Editing a minibinder against a plant polysaccharide biosynthesis domain

The target was a polysaccharide biosynthesis domain-containing protein from flowering plants (Mesangiospermae), or possibly one domain of it. Its site spanned several strands and the neighboring helices and loops.

Target sequence: MWAALNHGGRTVFLEEDKAWIEQVKQKLADLESYHVEYDTKVHQADALLETGMKEECKVVSDPRSSDCELALKGFPSEIYEIEWDLIMVDAPTGFHNDAPGRMNAIYTAGLIARNRAEGETDVFVHDVNRVVEDKFSKAFLCEGYLREQQGLLRHFTIPSHRARSGRPFCP

Starting minibinder, 84 residues: GEVARFLMPVGDGIVLLFSRRDDDDDGDMSIVLVVKPKNERVREIAKEFFMEVYSILDDNADDDEDVEEALEEAAERFEEAINA

Structure prediction before any mutation:
Amino acid sequence: MWAALNHGGRTVFLEEDKAWIEQVKQKLADLESYHVEYDTKVHQADALLETGMKEECKVVSDPRSSDCELALKGFPSEIYEIEWDLIMVDAPTGFHNDAPGRMNAIYTAGLIARNRAEGETDVFVHDVNRVVEDKFSKAFLCEGYLREQQGLLRHFTIPSHRARSGRPFCP
Amino acid sequence: GEVARFLMPVGDGIVLLFSRRDDDDDGDMSIVLVVKPKNERVREIAKEFFMEVYSILDDNADDDEDVEEALEEAAERFEEAINA
């Protein structure tokens, strides 16, 4: 069985299902993955969208110290400290009202992308035919950073907000 | 479970966990990836690979054999590009 890495780069999988992580690691022992929890449900999306419009959610910061309710703080510390170049958001499942929703993951990916010292981050969101993914990606990854949508996948390129002062949260 | 079906070994390249949603299994089949490519060339190739993989998944949601074959072809193209 092949374990593929970024040719000397780093790829980390953040997965809600601990049993799934264990199965994957049995087959791919070199895979770097961590268990994470998503604690908001799809039915909370309207209230969380309104929360995200508040001023505390427009502050670019390390998500761990954010005052925004949308900022997800349960990832391993390295996730917040490394300047990731590509972020794929295709979790949690989000396919019904009582399922965990992608509200926090989308917002948090957007903060991580903005909070890097320099450069750009490519953020991808899947399932954008769903209301949550559509609204949250537009609101927090921003239509102004949208590069392309292909089928159900949106691709945003988000510049560092640290490298140039005075950027509004969305352009 | 279904792990090997959705893992595409790509030489020394990027490993993507590709969940296939089915009606029998709530919440077990999703991923978030964070990636730091080695350099700008690999970054650009990886972006194209993400787009291709999800195009395959979106176009072939109901046919596991066709999806697996298309993903294997995409992985070969990715490996070729990385090693070119």

Nothing was measured in a lab: every structure and outcome was computed. Each round edited the running best, initially the starting design. Edited residues always belong to the binder.

Round 1. R21→V + M51→W changed a loop arginine that grazed target T93 and a helix 2 methionine lying against target F124, E148 and Q150. Predicted affinity fell sharply relative to the running best. The tryptophan reached further, to target Q149, L153 and H155, but lost a backbone hydrogen bond to Q150. It may have been too bulky, though neither edit was tested alone.

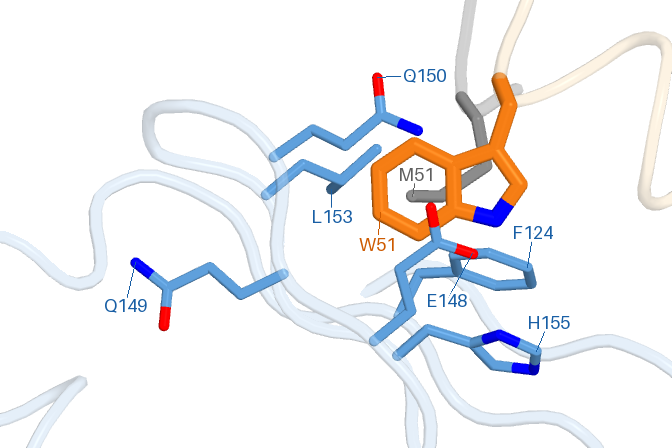
M51→W beside target F124, Q150 and H155, with the old side chain gray, the new one orange and target residues blue. In every panel, a dashed line is a polar contact in that particular model; only those that persist from model to model count as bonds in the text.

Round 2. A4→I + L33→E replaced an alanine touching target K27 and a strand leucine resting on target F13 and M88. The model suggested lower affinity than before. The isoleucine found no lasting partner, while the glutamate kept the backbone bond to M88 but lost the packing there. A charge probably suited this hydrophobic patch poorly.

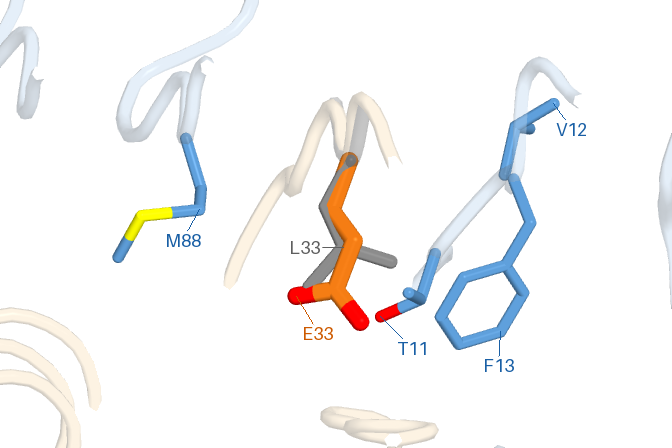
L33→E beside target F13 and M88.

Round 3. R21→W + D26→L altered loop residues that only brushed target T93 and F95. The computed call on binding was neutral. The leucine met target W20 and the tryptophan made no stable contact, suggesting a tolerant edge of the interface. Neither edit was kept.

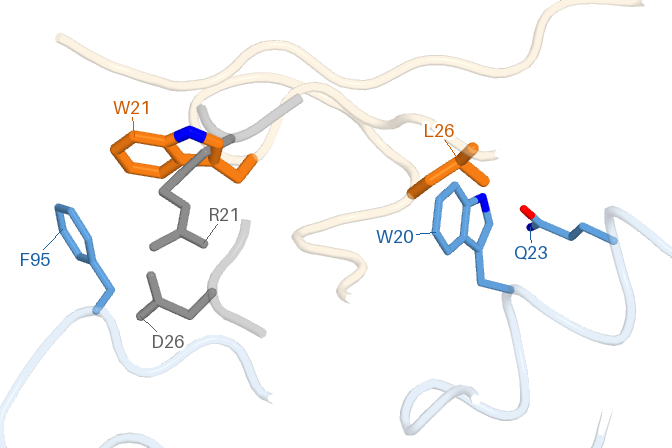
D26→L and R21→W near target W20, Q23 and F95, with the old binder laid onto the new pose.

Round 4. P9→G + V32→M + R43→Y + Y54→F changed, respectively, a contact with target W2, packing against L14 and A91, salt bridges to D85 and D122, and a hydrogen bond to D90. The prediction was a probable impairment. The methionine traded target A91 for F75, and the W2 contact, salt bridges and D90 bond disappeared. The polar losses plausibly contributed.

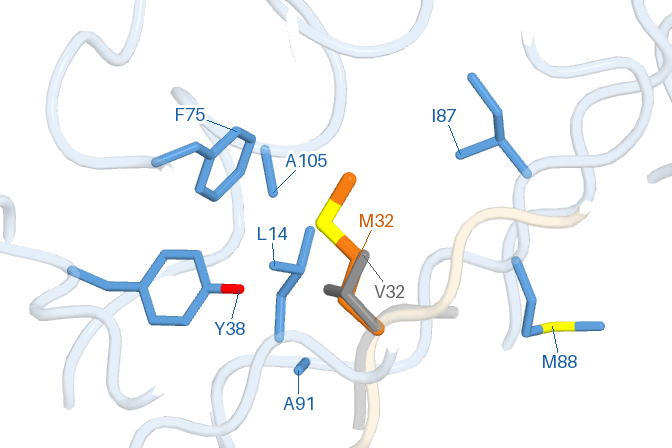
V32→M among target L14, F75 and A91.

Round 5. V32→A + K47→Y + F50→Q + Y54→D replaced the valine on target L14 and A91, along with helix 2 residues covering target L86, M88, D90, D122 and F124. The binder was predicted to underperform the running best by a wide margin. It could not be placed reliably, so no new contacts could be read. Stripping away so much hydrophobic surface was a likely cause.

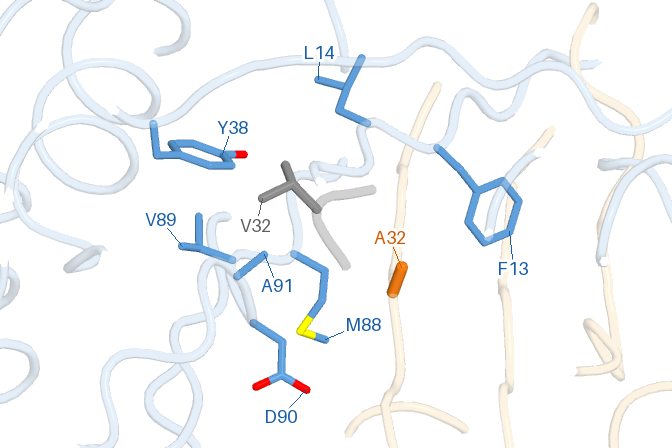
V32→A near target L14 and A91, with the variant laid onto the earlier design's pose.

Round 6. G11→W + G27→T + V35→H + R43→Y changed two glycines with little or no contact, a valine backbone-paired with target D85 and L86, and the salt-bridging arginine. Against the running best, modelled binding came out worse. The pose shifted, the histidine paired with target R10 instead, and position 43 lost its salt bridges. Disturbed strand pairing may have added to that loss.

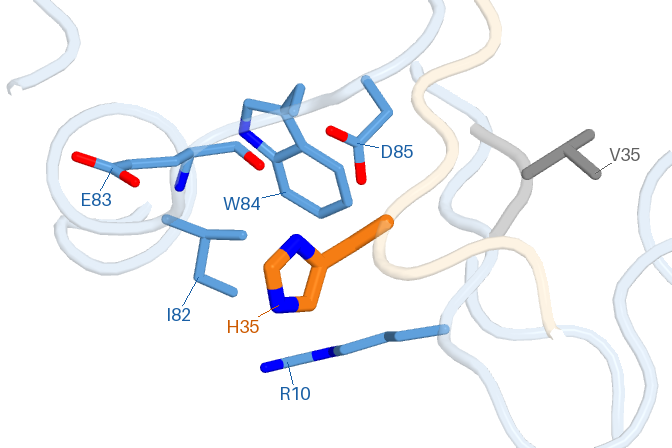
V35→H near target R10, I82 and W84, with the old binder laid onto the new pose.

Round 7. R21→H + D26→N + V32→T + K47→E altered two peripheral loop residues, the valine on target L14 and A91, and a lysine salt-bridged to target D122. Predicted affinity decreased. The threonine exchanged its packing for a hydrogen bond to the A91 backbone, and the glutamate sat close to D122. Charge repulsion and lost packing could each have hurt.

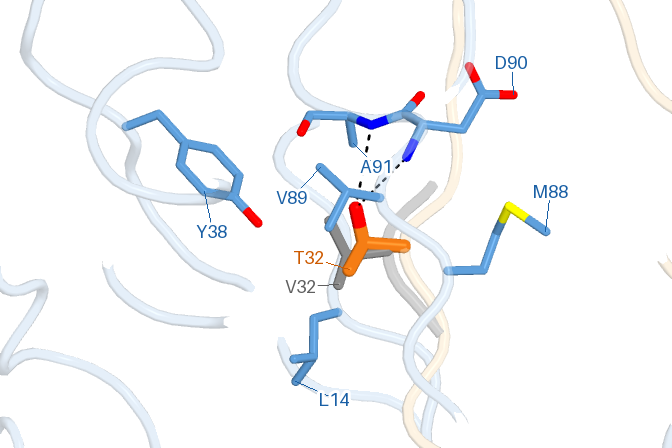
V32→T beside target L14 and A91.

Round 8. L16→Y + D28→S replaced a leucine that skimmed target F13 and an aspartate with no stable partner. The model left affinity about where it was. The tyrosine reached target W2, but other helix 1 contacts with target L5, V24 and L31 lapsed, perhaps offsetting the gain. The running best stood.

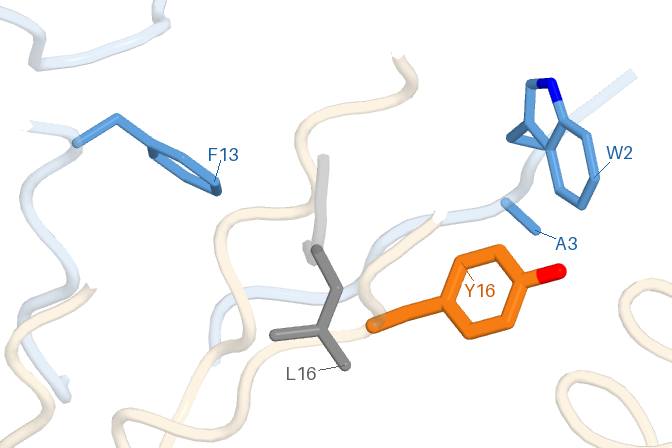
L16→Y near target W2, A3 and F13.

Round 9. K47→R + D58→W changed the lysine spanning target L86, D122 and F124, and an aspartate hydrogen-bonded to target H126 and the L152 backbone. The predicted effect on binding was unfavorable. In a shifted pose, the arginine kept the salt bridge but left L86 and F124, while the tryptophan lay against target G151 and L152. That packing apparently did not make up for the lost contacts and hydrogen bonds.

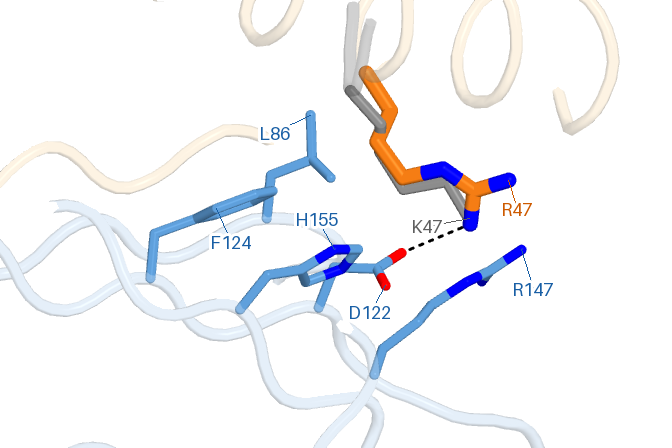
K47→R beside target L86, D122 and F124.

Round 10. P9→Y + D12→L + V15→R + V32→I altered helix 1 residues near target W2, L5 and F13, plus the valine on target L14 and A91. The prediction was a probable wash, and nothing was kept. The pose moved, the tyrosine added target T11 and L31, and the isoleucine reached target Y38. Position 15 lost its packing, which may have cancelled those gains.

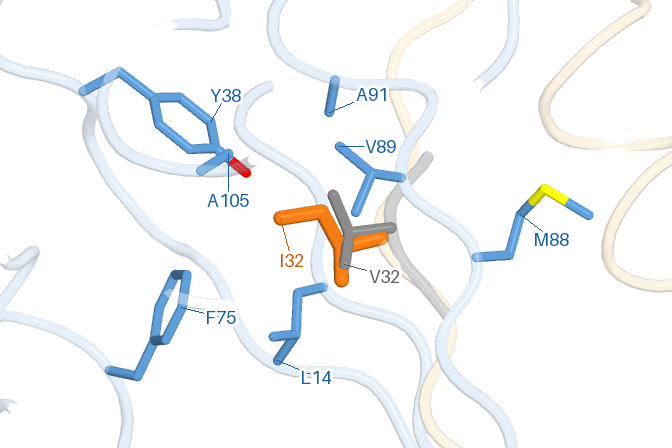
V32→I among target L14, Y38 and A91.

Round 11. P9→Y + D12→Q + I31→V + V32→I revisited three of those positions and shortened an isoleucine backbone-bonded to target D90 and A91. The binder was predicted to outperform the running best, and all four edits were carried forward. Binder V31 kept those bonds and met target F13, while binder I32 again reached target Y38. The tyrosine and glutamine had no lasting contacts, so better strand packing was a plausible explanation, though no edit was isolated.

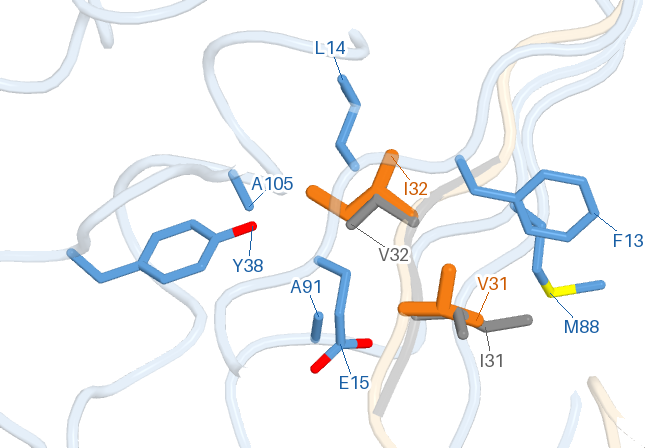
V32→I and I31→V beside target F13, L14 and Y38.

Round 12. G13→A + R43→Y + F78→Y + E79→D changed a glycine grazing target L28, the arginine bridging target D85 and D122, and two helix 3 residues without stable contacts. Computed binding was worse than for the new running best. The alanine touched target F13, while binder Y43 offered D122 a hydrogen bond in place of the salt bridges. As in rounds 4 and 6, removing a positive charge from this acidic patch probably mattered.

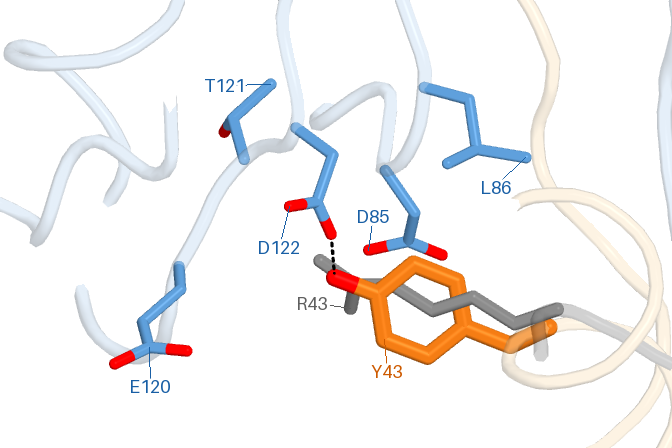
R43→Y beside target D85, L86 and D122.

Round 13. V15→Y + M51→F replaced a valine that by now had no steady partner and the methionine on target F124, E148, Q150 and L153. Predicted affinity increased, and both edits joined the running best. The phenylalanine kept that packing and added target H155, although the backbone bond to Q150 went. Its ring may have fitted where tryptophan's was too large. Binder Y15 made no stable contact but could have helped indirectly, since binder Y9 now engaged target T11, F13 and E32.

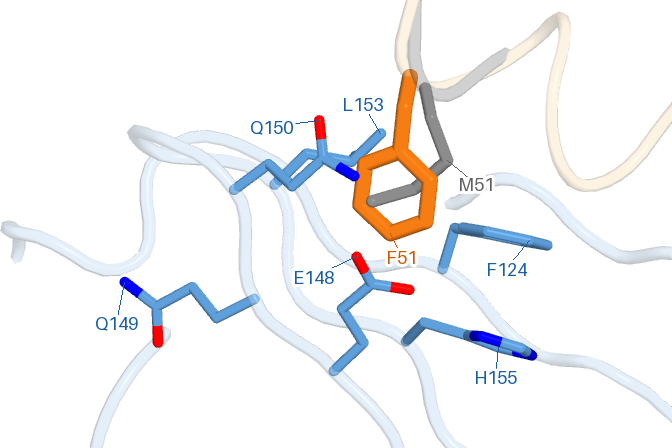
M51→F among target F124, L153 and H155.

Round 14. R20→M + L33→E changed an arginine resting on target W20 and the leucine on target F13 and M88. The model suggested far lower affinity than before. The pose shifted, the methionine moved to target Q23 and V24, and the glutamate again lost packing against M88. Together with round 2, this pointed to a cost for burying charge at position 33.

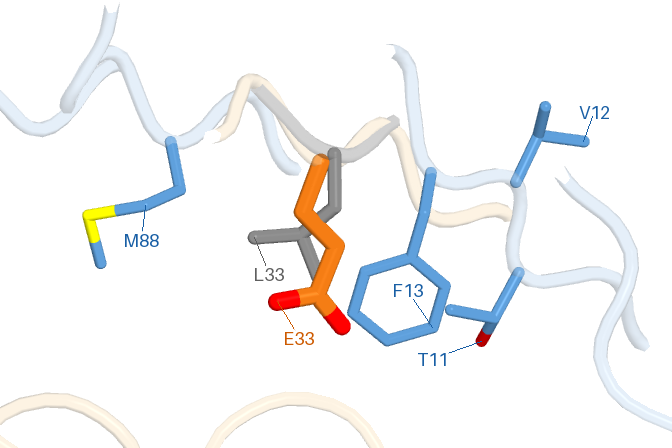
L33→E beside target T11, F13 and M88.

Round 15. Q12→M + R20→A + D25→Y + V35→A altered residues that, respectively, touched target L28, touched W20, brushed F95, and lay against T11 and L86. The computed call was unfavorable. Both alanines kept their partners, but the methionine only grazed L28, and binder S30 and I32 lost target T93 and Y38. These modest changes did not clearly explain the result.

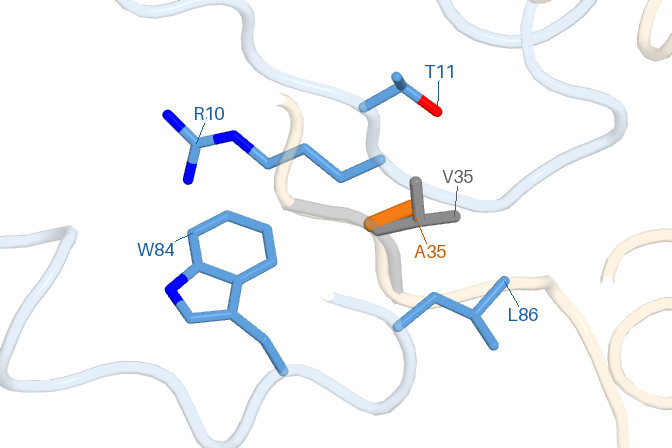
V35→A near target T11 and L86.

Round 16. P37→V + Y54→F replaced a proline on target D85 and L86 and the tyrosine hydrogen-bonded to target D90. A probable impairment was predicted. The valine gained a backbone bond to D85 but left L86. The phenylalanine kept target M88, H126 and L153 but, lacking a hydroxyl, lost D90. That bond probably mattered, as round 4 also hinted, though so might the proline's rigidity.

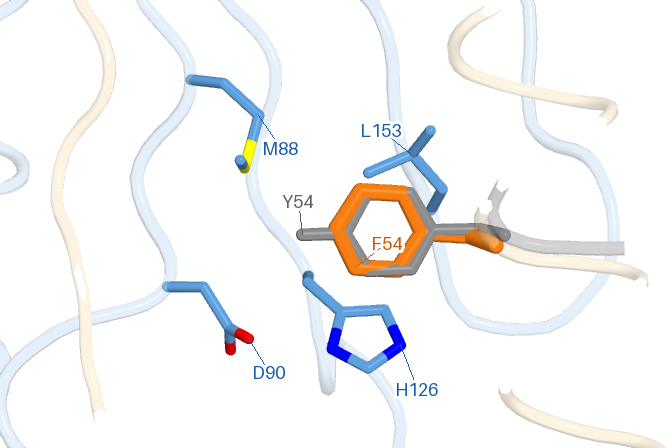
Y54→F among target M88, D90, H126 and L153.

The best design overall came from round 13 and carried P9→Y + D12→Q + V15→Y + I31→V + V32→I + M51→F. It was predicted to bind better than the start, with a confidently modelled interface.

Final sequence: GEVARFLMYVGQGIYLLFSRRDDDDDGDMSVILVVKPKNERVREIAKEFFFEVYSILDDNADDDEDVEEALEEAAERFEEAINA

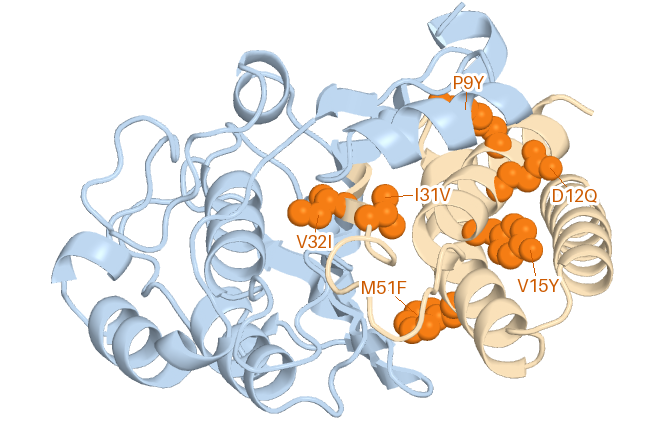
The final complex, with the target pale blue, the binder pale orange and side chains that differ from the start as orange spheres.

The predictions favored a binder strand, positions 31 to 36, whose backbone paired with target R10, V12 and L14 on one side and the D85 to A91 stretch on the other. Its preferred side chains were aliphatic: valine at 31, 34 and 35, isoleucine at 32 and leucine at 33, followed by the original lysine and proline.

On binder helix 2, they favored positive R43 and K47 facing the target's acidic D85 and D122 patch, aromatic F50 and F51 around target F124, and Y54 with its hydroxyl toward target D90. Because edits always came in groups, these preferences remain inferences. Designs fared worse in the predictions when they carried glutamate at 33, alanine, threonine or methionine at 32, histidine or alanine at 35, or tryptophan at 51, or when they gave up the charge at 43 or 47 or the tyrosine at 54.